# Mutating a minibinder against leucine-rich repeats and immunoglobulin-like domains protein 3

The target was leucine-rich repeats and immunoglobulin-like domains protein 3 from Trichonephila, possibly a single domain of it.

Target sequence: MALSDSDLAFEGLEDHLEEIRASDAHYITQWDWSQLRNLRKINTIDIHLISMYSIEQQFPSLESLQWLSISKAEISFIHPKAFRGLTHLKMLILKENEITEMSRKMLPNPAKELFLIDLRYLIDNFFSQYSNLSSF

Starting binder sequence: GPLTGPLEPAAVVVPVDRPFRRARADVVIEQAGVTRRETVPLARNIPAGARVRLPLRLRLKVADTVVRRRYVFVDARGRRDPLNLTLRPRPS

The predicted pose of the binder on its target:
């Protein structure tokens, strides 16, 4: 019997869980973001010091998510639509990774609430496409 | 890869990229300045590529209390590779 039903991952927490912080794992390189899809109140996801190397799939639509940080995770590849469903996201932090490019398709559409993207190593031309964003 | 770990609902499943001898959960409950610690065994003889169930409840109520979970995977040499996980619910 398969017991990794992503619809059950956060059973009992779907209407209550507002924050997930994860850190320090060096053996989990393929994260299944679909396990998050029933979190109706999730506000913040903060992932730090996890040797992830890539974001391999699109995040589920998380209408309540305002803060997503995945830092010091050695990320060099991001799914072409990774953050597109995060329509109320205000803050996207991907600093201290190995990201050299991003595309508009990765980001929420519309992105009217998004006001900070922090990549630390982003090529300068990227931000000229987003009039409502601050550069850091 | 084979699925292992406790058969509890509300479990995050993680794949592991190498073998481990065992996995456990070290739970730290911090409430009103009081710290309590518990240890829960999760799995043994975990092959590379296995998917491991990391139960979130660990026989604890997930309420307004901050509960820090440290899932610890131990390899054949006794080296430890954790996952620190903090889940914070809405205050009541």
């Amino acid at each position: 019997m398969a017991l990794s039903d992503s619809d059950l991952a956060f059973e009992g927490l779907e209407d209550h869980l507002e924050e997930i912080r994860a850190s320090d794992a060096h053996y989990i390189t393929q994260w299944d973001w679909s396990q998050l899809r029933n979190l109706r109140k999730i506000n913040t996801i903060d992932i730090h010091l996890i040797s992830m190397y890539s974001i391999e799939q699109q995040f589920p639509s998380l209408e309540s998510l305002q803060w997503l940080s995945i830092s010091k995770a050695e990320i060099s590849f991001i799914h072409p639509k990774a953050f597109r469903g995060l329509t109320h996201l205000k803050m996207l932090i991907l600093k201290e990774n190995e990201i050299t490019e991003m595309s508009r398709k990765m980001l929420p559409n519309p992105a009217k609430e998004l006001f900070l993207i922090d990549l630390r190593y982003l090529i300068d031309n990227f931000f000229s496409q987003y009039s409502n964003l601050s550069s850091f | 890869g084979p699925l292992t770990g406790p058969l509890e609902p509300a479990a995050v499943v993680v794949p592991v990229d190498r073998p481990f001898r065992r996995a456990r959960a070290d739970v730290v409950i911090e409430q009103a300045g009081v710290t309590r610690r518990e240890t829960v065994p999760l799995a043994r003889n975990i092959p590379a590529g296995a998917r491991v169930r990391l139960p979130l409840r660990l026989r604890l109520k997930v309420a307004d209390t901050v509960v820090r979970r440290r899932y610890v995977f131990v390899d054949a040499r006794g080296r430890r590779d954790p996952l620190n996980l903090t889940l914070r619910p809405r205050p009541s």

All structures and outcomes described here are computed predictions, plausible but untested by experiment.

## Round 1: R57K+L87V

With R57K+L87V, predicted affinity fell sharply, and the starting design remained the parent sequence. Leu87, in the binder's sixth strand, had rested against target Leu17 and Ile20, whereas the shorter valine met His16 in a shifted pose. Binder loop position 57 made no lasting contact as either arginine or lysine. Lost hydrophobic packing is a plausible cause, but the two mutations were not separated.

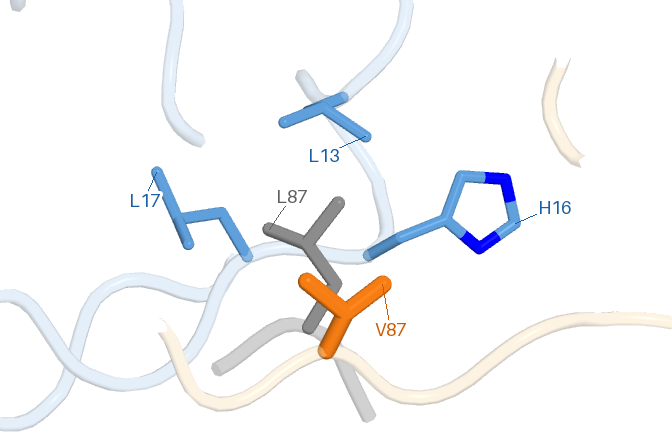
L87V, with the old binder laid onto the new pose, the old side chain gray, the new one orange, and target Leu13, His16 and Leu17 blue. These views use one predicted model apiece and draw its polar contacts as dashes; the text counts only contacts that most of the models share.

## Round 2: G1P+P89L

G1P+P89L was predicted to be tolerated, ranking about level with the parent sequence, and was not kept. In the sixth strand, Pro89 had touched only target His16, while leucine also reached Leu13 and Leu17. The binder's first residue stayed out of the interface. The wider contact brought no net benefit in this pairing.

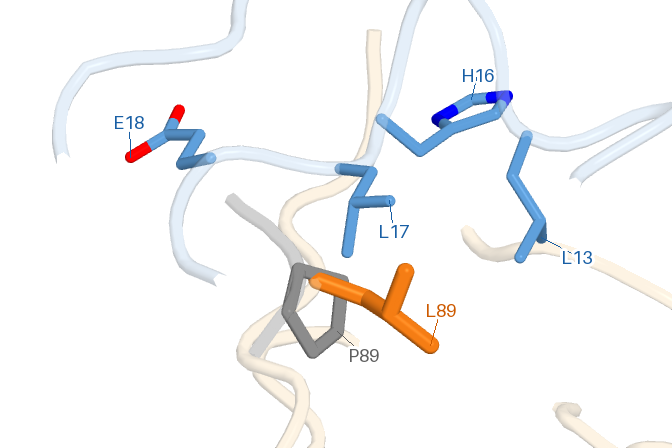
P89L beside target Leu13, His16, Leu17 and Glu18.

## Round 3: R57I

The single mutation R57I ranked far worse and was discarded. The binder could no longer be placed reliably on the target. Because Arg57 had made no persistent contact, the interface does not explain this result; a hydrophobic, branched residue may have disturbed the binder's own loop.

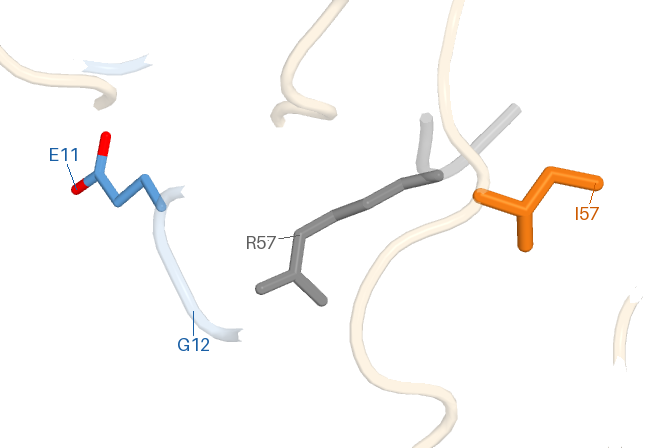
R57I with target Glu11 and Gly12.

## Round 4: F20E+L87F

Computed binding went down steeply with F20E+L87F, leaving the parent sequence in place. Binder loop residue Phe20 had lain against target Tyr27, and Leu87 against target Leu17 and Ile20, but the mutant gave no dependable bound structure. A charge replacing an aromatic contact, a ring crowding the leucine's site, or both could have been responsible.

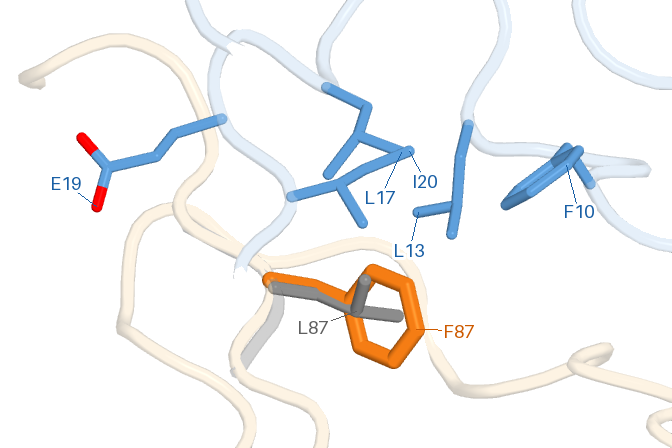
L87F among target Phe10, Leu13, Leu17, Glu19 and Ile20.

## Round 5: R88V

R88V was predicted to be severely damaging and was dropped. In the sixth strand, Arg88 had formed backbone hydrogen bonds with target Glu18 and Glu19 and a salt bridge to Glu19. Valine preserved the backbone pairing and still touched Glu19, but offered no charge. The pose moved, and binder Val16 and Asp17 lost hold of target Tyr27, suggesting that the salt bridge helped to position the whole binder.

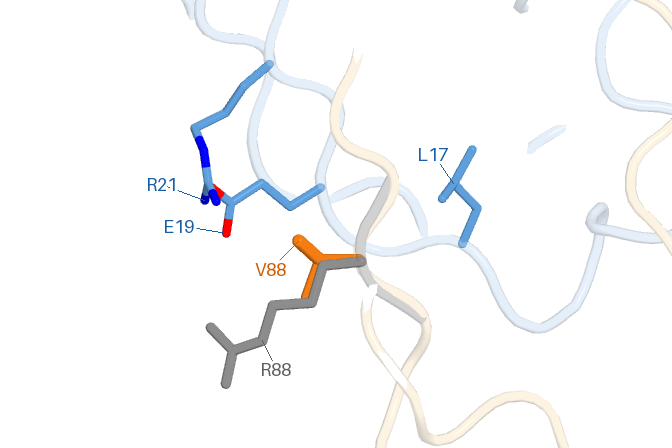
R88V with target Leu17, Glu19 and Arg21.

## Round 6: V12I

Predicted affinity rose with V12I, which entered the parent sequence. This first-strand position contacted target Phe10 both before and after, and binder Arg18 gained a contact with target Tyr27. Isoleucine retains the branched shape that suits a strand while adding a carbon, so it may have fitted more fully against the phenyl ring.

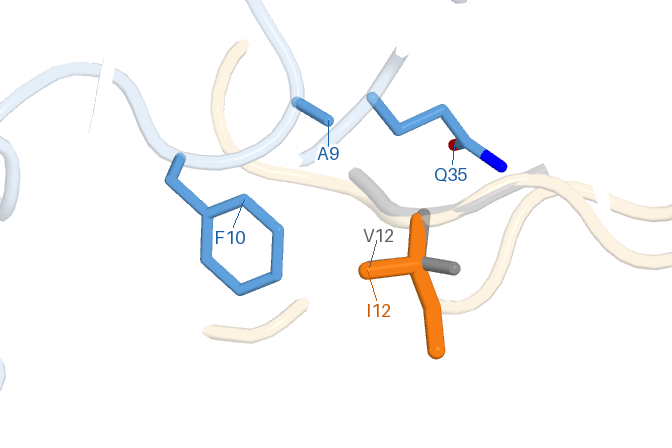
V12I beside target Ala9, Phe10 and Gln35.

## Round 7: D81H

D81H ranked worse than the new parent sequence and was not adopted in this round. Asp81, in the sixth strand, had hydrogen-bonded to the backbone of target His26 and touched Tyr27. Histidine stayed against Tyr27 and bonded to it through its own backbone, but gave up the bond to His26. That loss may have outweighed gains elsewhere, including a contact between binder Ile12 and target Trp31.

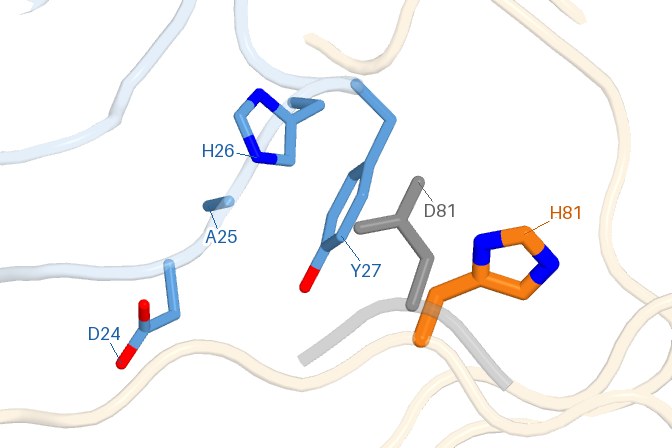
D81H with target Asp24, Ala25, His26 and Tyr27.

## Round 8: R18E+R51L

Predicted affinity was much lower for R18E+R51L, and the pair was rejected. Binder loop residue Arg18 had engaged the target's His26 backbone and Tyr27, neither of which glutamate held. In the fourth strand, Arg51 exchanged a salt bridge to target Asp5 for a leucine contact with Gln30. The binder also shifted, loosening its first strand from target Ala9 and Phe10. Either arginine, or both, could have mattered.

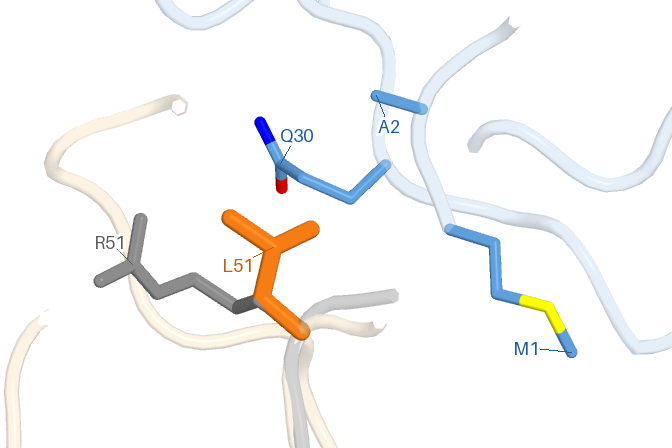
R51L with target Met1, Ala2 and Gln30, the old binder superposed on the new pose.

## Round 9: R88Q

R88Q sent computed binding far down, so the parent sequence stood. Glutamine maintained the backbone pairing with target Glu18 and Glu19 but lost both the packing and the salt bridge with Glu19. A long polar residue thus shared the fate of the short hydrophobic valine, which points to the positive charge as the important feature.

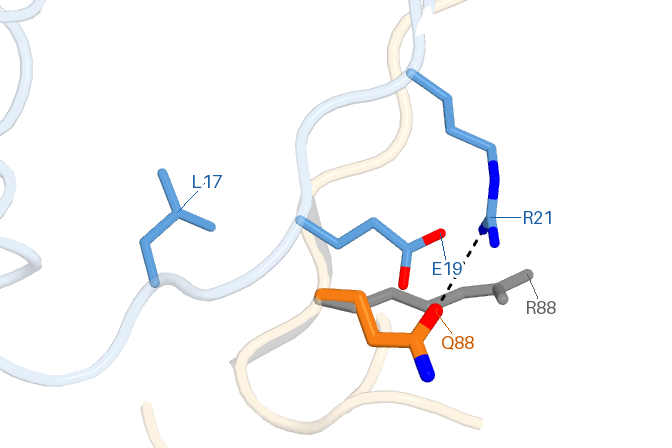
R88Q beside target Leu17, Glu19 and Arg21.

## Round 10: A11L+P89I

The combination A11L+P89I ranked worse and was set aside. In the first strand, Ala11 had paired its backbone with that of target Ala9, whereas leucine only grazed Ala9, Phe10 and Gln35. Binder Ile89 reached target Leu13 as well as His16, while binder Arg18 lost its contacts with target His26 and Tyr27. This round alone could not apportion the effect.

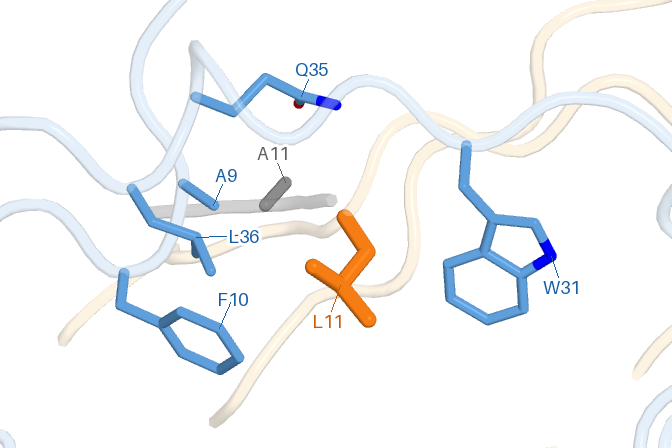
A11L with target Ala9, Phe10, Trp31, Gln35 and Leu36, the old binder overlaid on the new pose.

## Round 11: D81H+P89I

D81H+P89I was predicted to be advantageous, and both mutations joined V12I in the parent sequence. His81 again traded the bond to target His26 for a backbone bond to Tyr27, and Ile89 lay against target Leu13 and His16. Binder Leu3 now met His16 too, Ala10 touched target Phe10, and Ala11 moved its backbone pairing from target Ala9 to Phe10.

This design differed from that of round 7 only by P89I, so isoleucine helped when His81 was present, perhaps by extending the nonpolar contact around target Leu13. Whether His81 contributed anything remained unknown, since P89I was never tried alone.

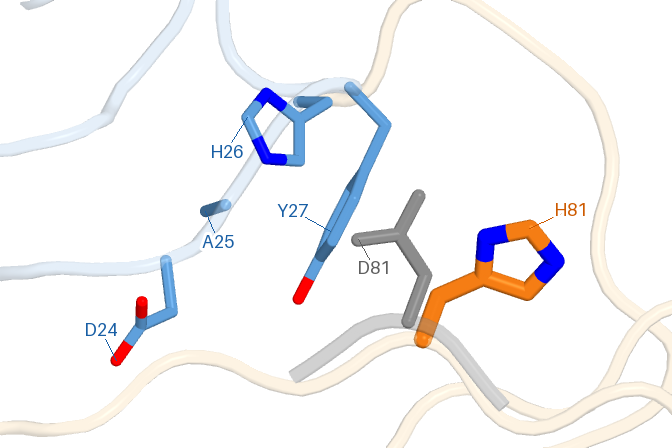
D81H beside target Asp24, Ala25, His26 and Tyr27.

## Round 12: T4N+A11L

Predicted affinity fell with T4N+A11L, and neither mutation was retained. Binder loop position 4 had no stable target partner before or after. Leu11 leaned on target Phe10 but lacked alanine's backbone hydrogen bond to it, and binder Ala10 lost its contact there. The visible changes centered on position 11, although an effect of T4N could not be excluded.

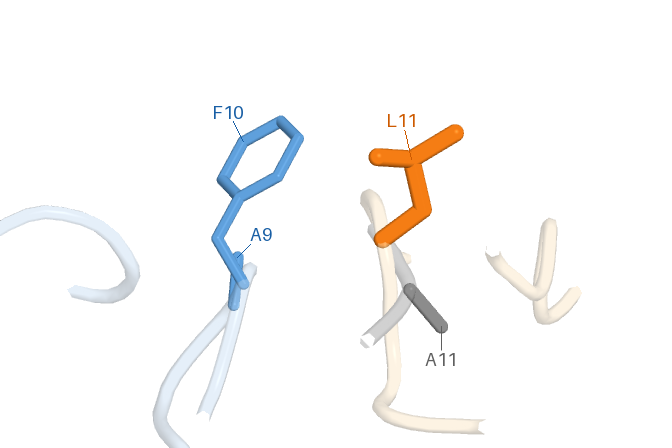
A11L next to target Ala9 and Phe10.

## Round 13: A11L+V34R

A11L+V34R ranked worse, leaving the parent sequence unchanged. Here Leu11 preserved the backbone bond to target Phe10, and position 34, in the binder's third strand, stayed outside the interface. The contacts offer no explanation for the decline.

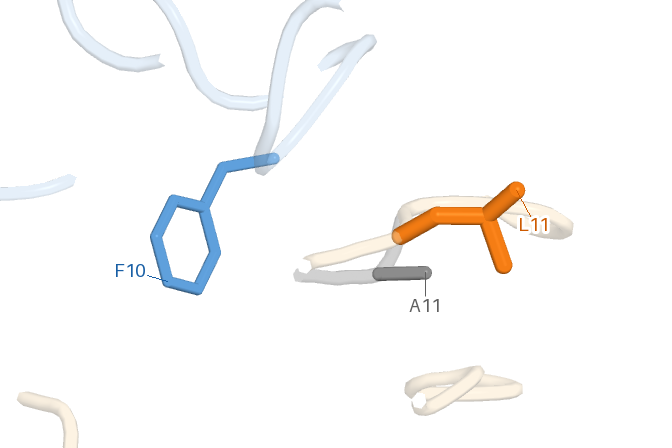
A11L with target Phe10.

## Round 14: R90Q

Computed binding was essentially unchanged by R90Q, which was not carried forward. At this sixth-strand position, glutamine kept the backbone bonding to target His16 and the contact with Glu18, losing only the salt bridge to Glu18. Unlike the charge at binder position 88, this one appeared dispensable, possibly because Arg88 also paired with target Glu18 in the parent sequence.

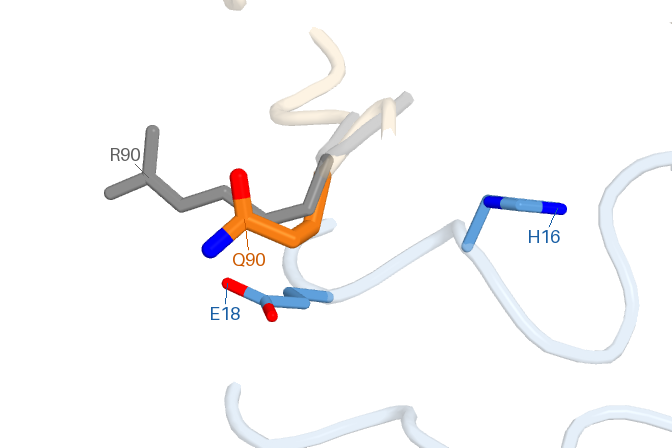
R90Q beside target His16 and Glu18.

## Round 15: L3R

L3R was predicted to be damaging and was rejected. Leu3, in the binder's N-terminal loop, had nestled against target Leu13 and His16, the patch also covered by Ile89. Arginine made no sustained contact, probably because its charged tip is better accommodated in water than against that largely nonpolar surface.

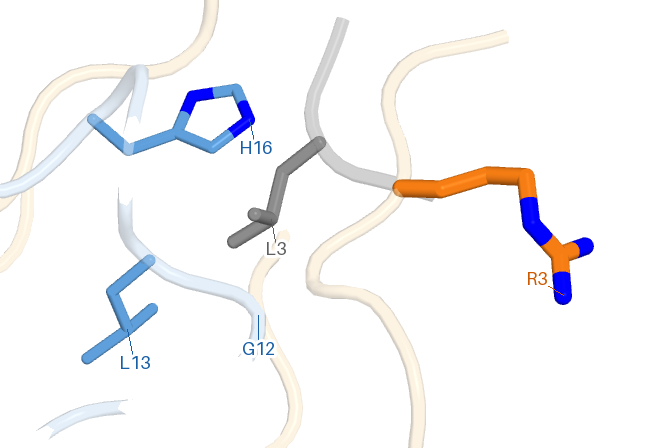
L3R with target Gly12, Leu13 and His16.

## Round 16: L3Q+L58M

For L3Q+L58M, predicted affinity was lower, and the parent sequence was kept. Both binder loop leucines had touched target Leu13, with Leu3 also reaching His16, and neither replacement stayed engaged. Binder Leu87 additionally lost contact with target Phe10. The result agreed with a preference for a hydrophobic residue at position 3, but the share due to L58M was unresolved.

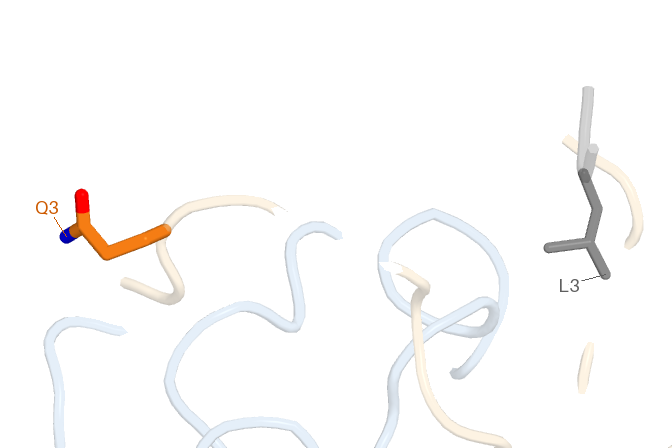
L3Q, with the old binder laid onto the new pose and no target residue near enough to draw.

## Round 17: A11L

With A11L alone, computed binding went down, and alanine was retained. Leucine replaced the backbone bond to target Phe10 with a packing contact, while binder Ala10 lost target Phe10 and binder Ile12 lost target Ala9. Every design containing Leu11 ranked worse, even the one that preserved the bond, so its loss may not be the whole cause. The bulkier side chain may simply have fitted this site less well.

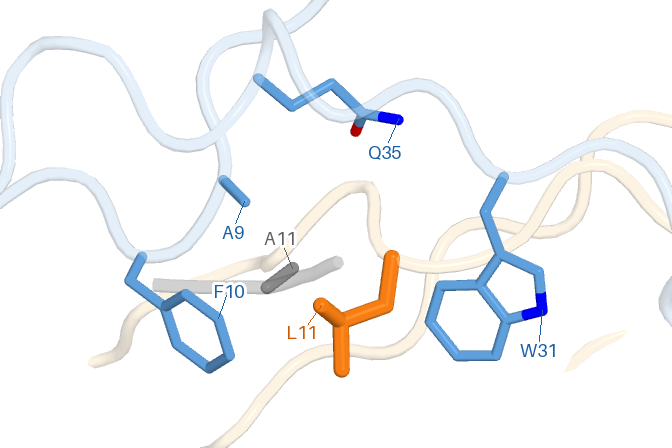
A11L with target Ala9, Phe10, Trp31 and Gln35, the old binder superposed on the new pose.

## The resulting design

The best design was that of round 11, carrying V12I+D81H+P89I. It ranked far better than the starting binder, and its interface was predicted with confidence.

Final binder sequence: GPLTGPLEPAAIVVPVDRPFRRARADVVIEQAGVTRRETVPLARNIPAGARVRLPLRLRLKVADTVVRRRYVFVDARGRRHPLNLTLRIRPS

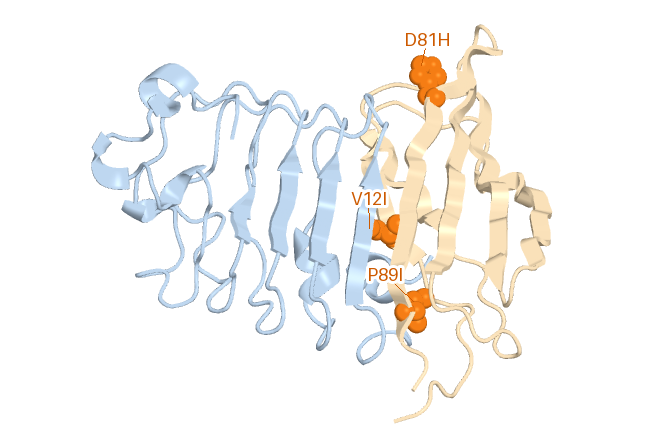
The whole final complex, with the target pale blue, the binder pale orange and the side chains changed by V12I+D81H+P89I as orange spheres.

## What the predictions favor

The predictions favored a binder whose sixth strand paired, through the backbones of Asn84, Thr86, Arg88 and Arg90, with the target segment from His16 to Ser23. Backbone pairing alone did not suffice. Position 88 called for a positive side chain facing target Glu18 and Glu19, whereas position 90 accepted neutral glutamine.

Aliphatic side chains suited the target's nonpolar surfaces: Ile12 against target Phe10, Leu87 against target Phe10, Leu17 and Ile20, and Ile89, Leu3 and Leu58 around target Leu13. Extra bulk was no general remedy, since position 11 fared better as alanine, and Leu89 brought no gain in the one pairing tried. Target Tyr27 formed another center of the interface, surrounded by binder residues including Val16, Asp17, Arg18, Phe20, Phe73 and His81, with the histidine favored only alongside Ile89.

The clearest changes to avoid were removing the charge at binder position 88, or placing arginine at 3, leucine at 11 or isoleucine at 57, even though Arg57 had no lasting target contact. Evidence from paired mutations argued, less conclusively, against resizing Leu87, introducing glutamate at 18 or 20, or replacing Arg51 or Leu58.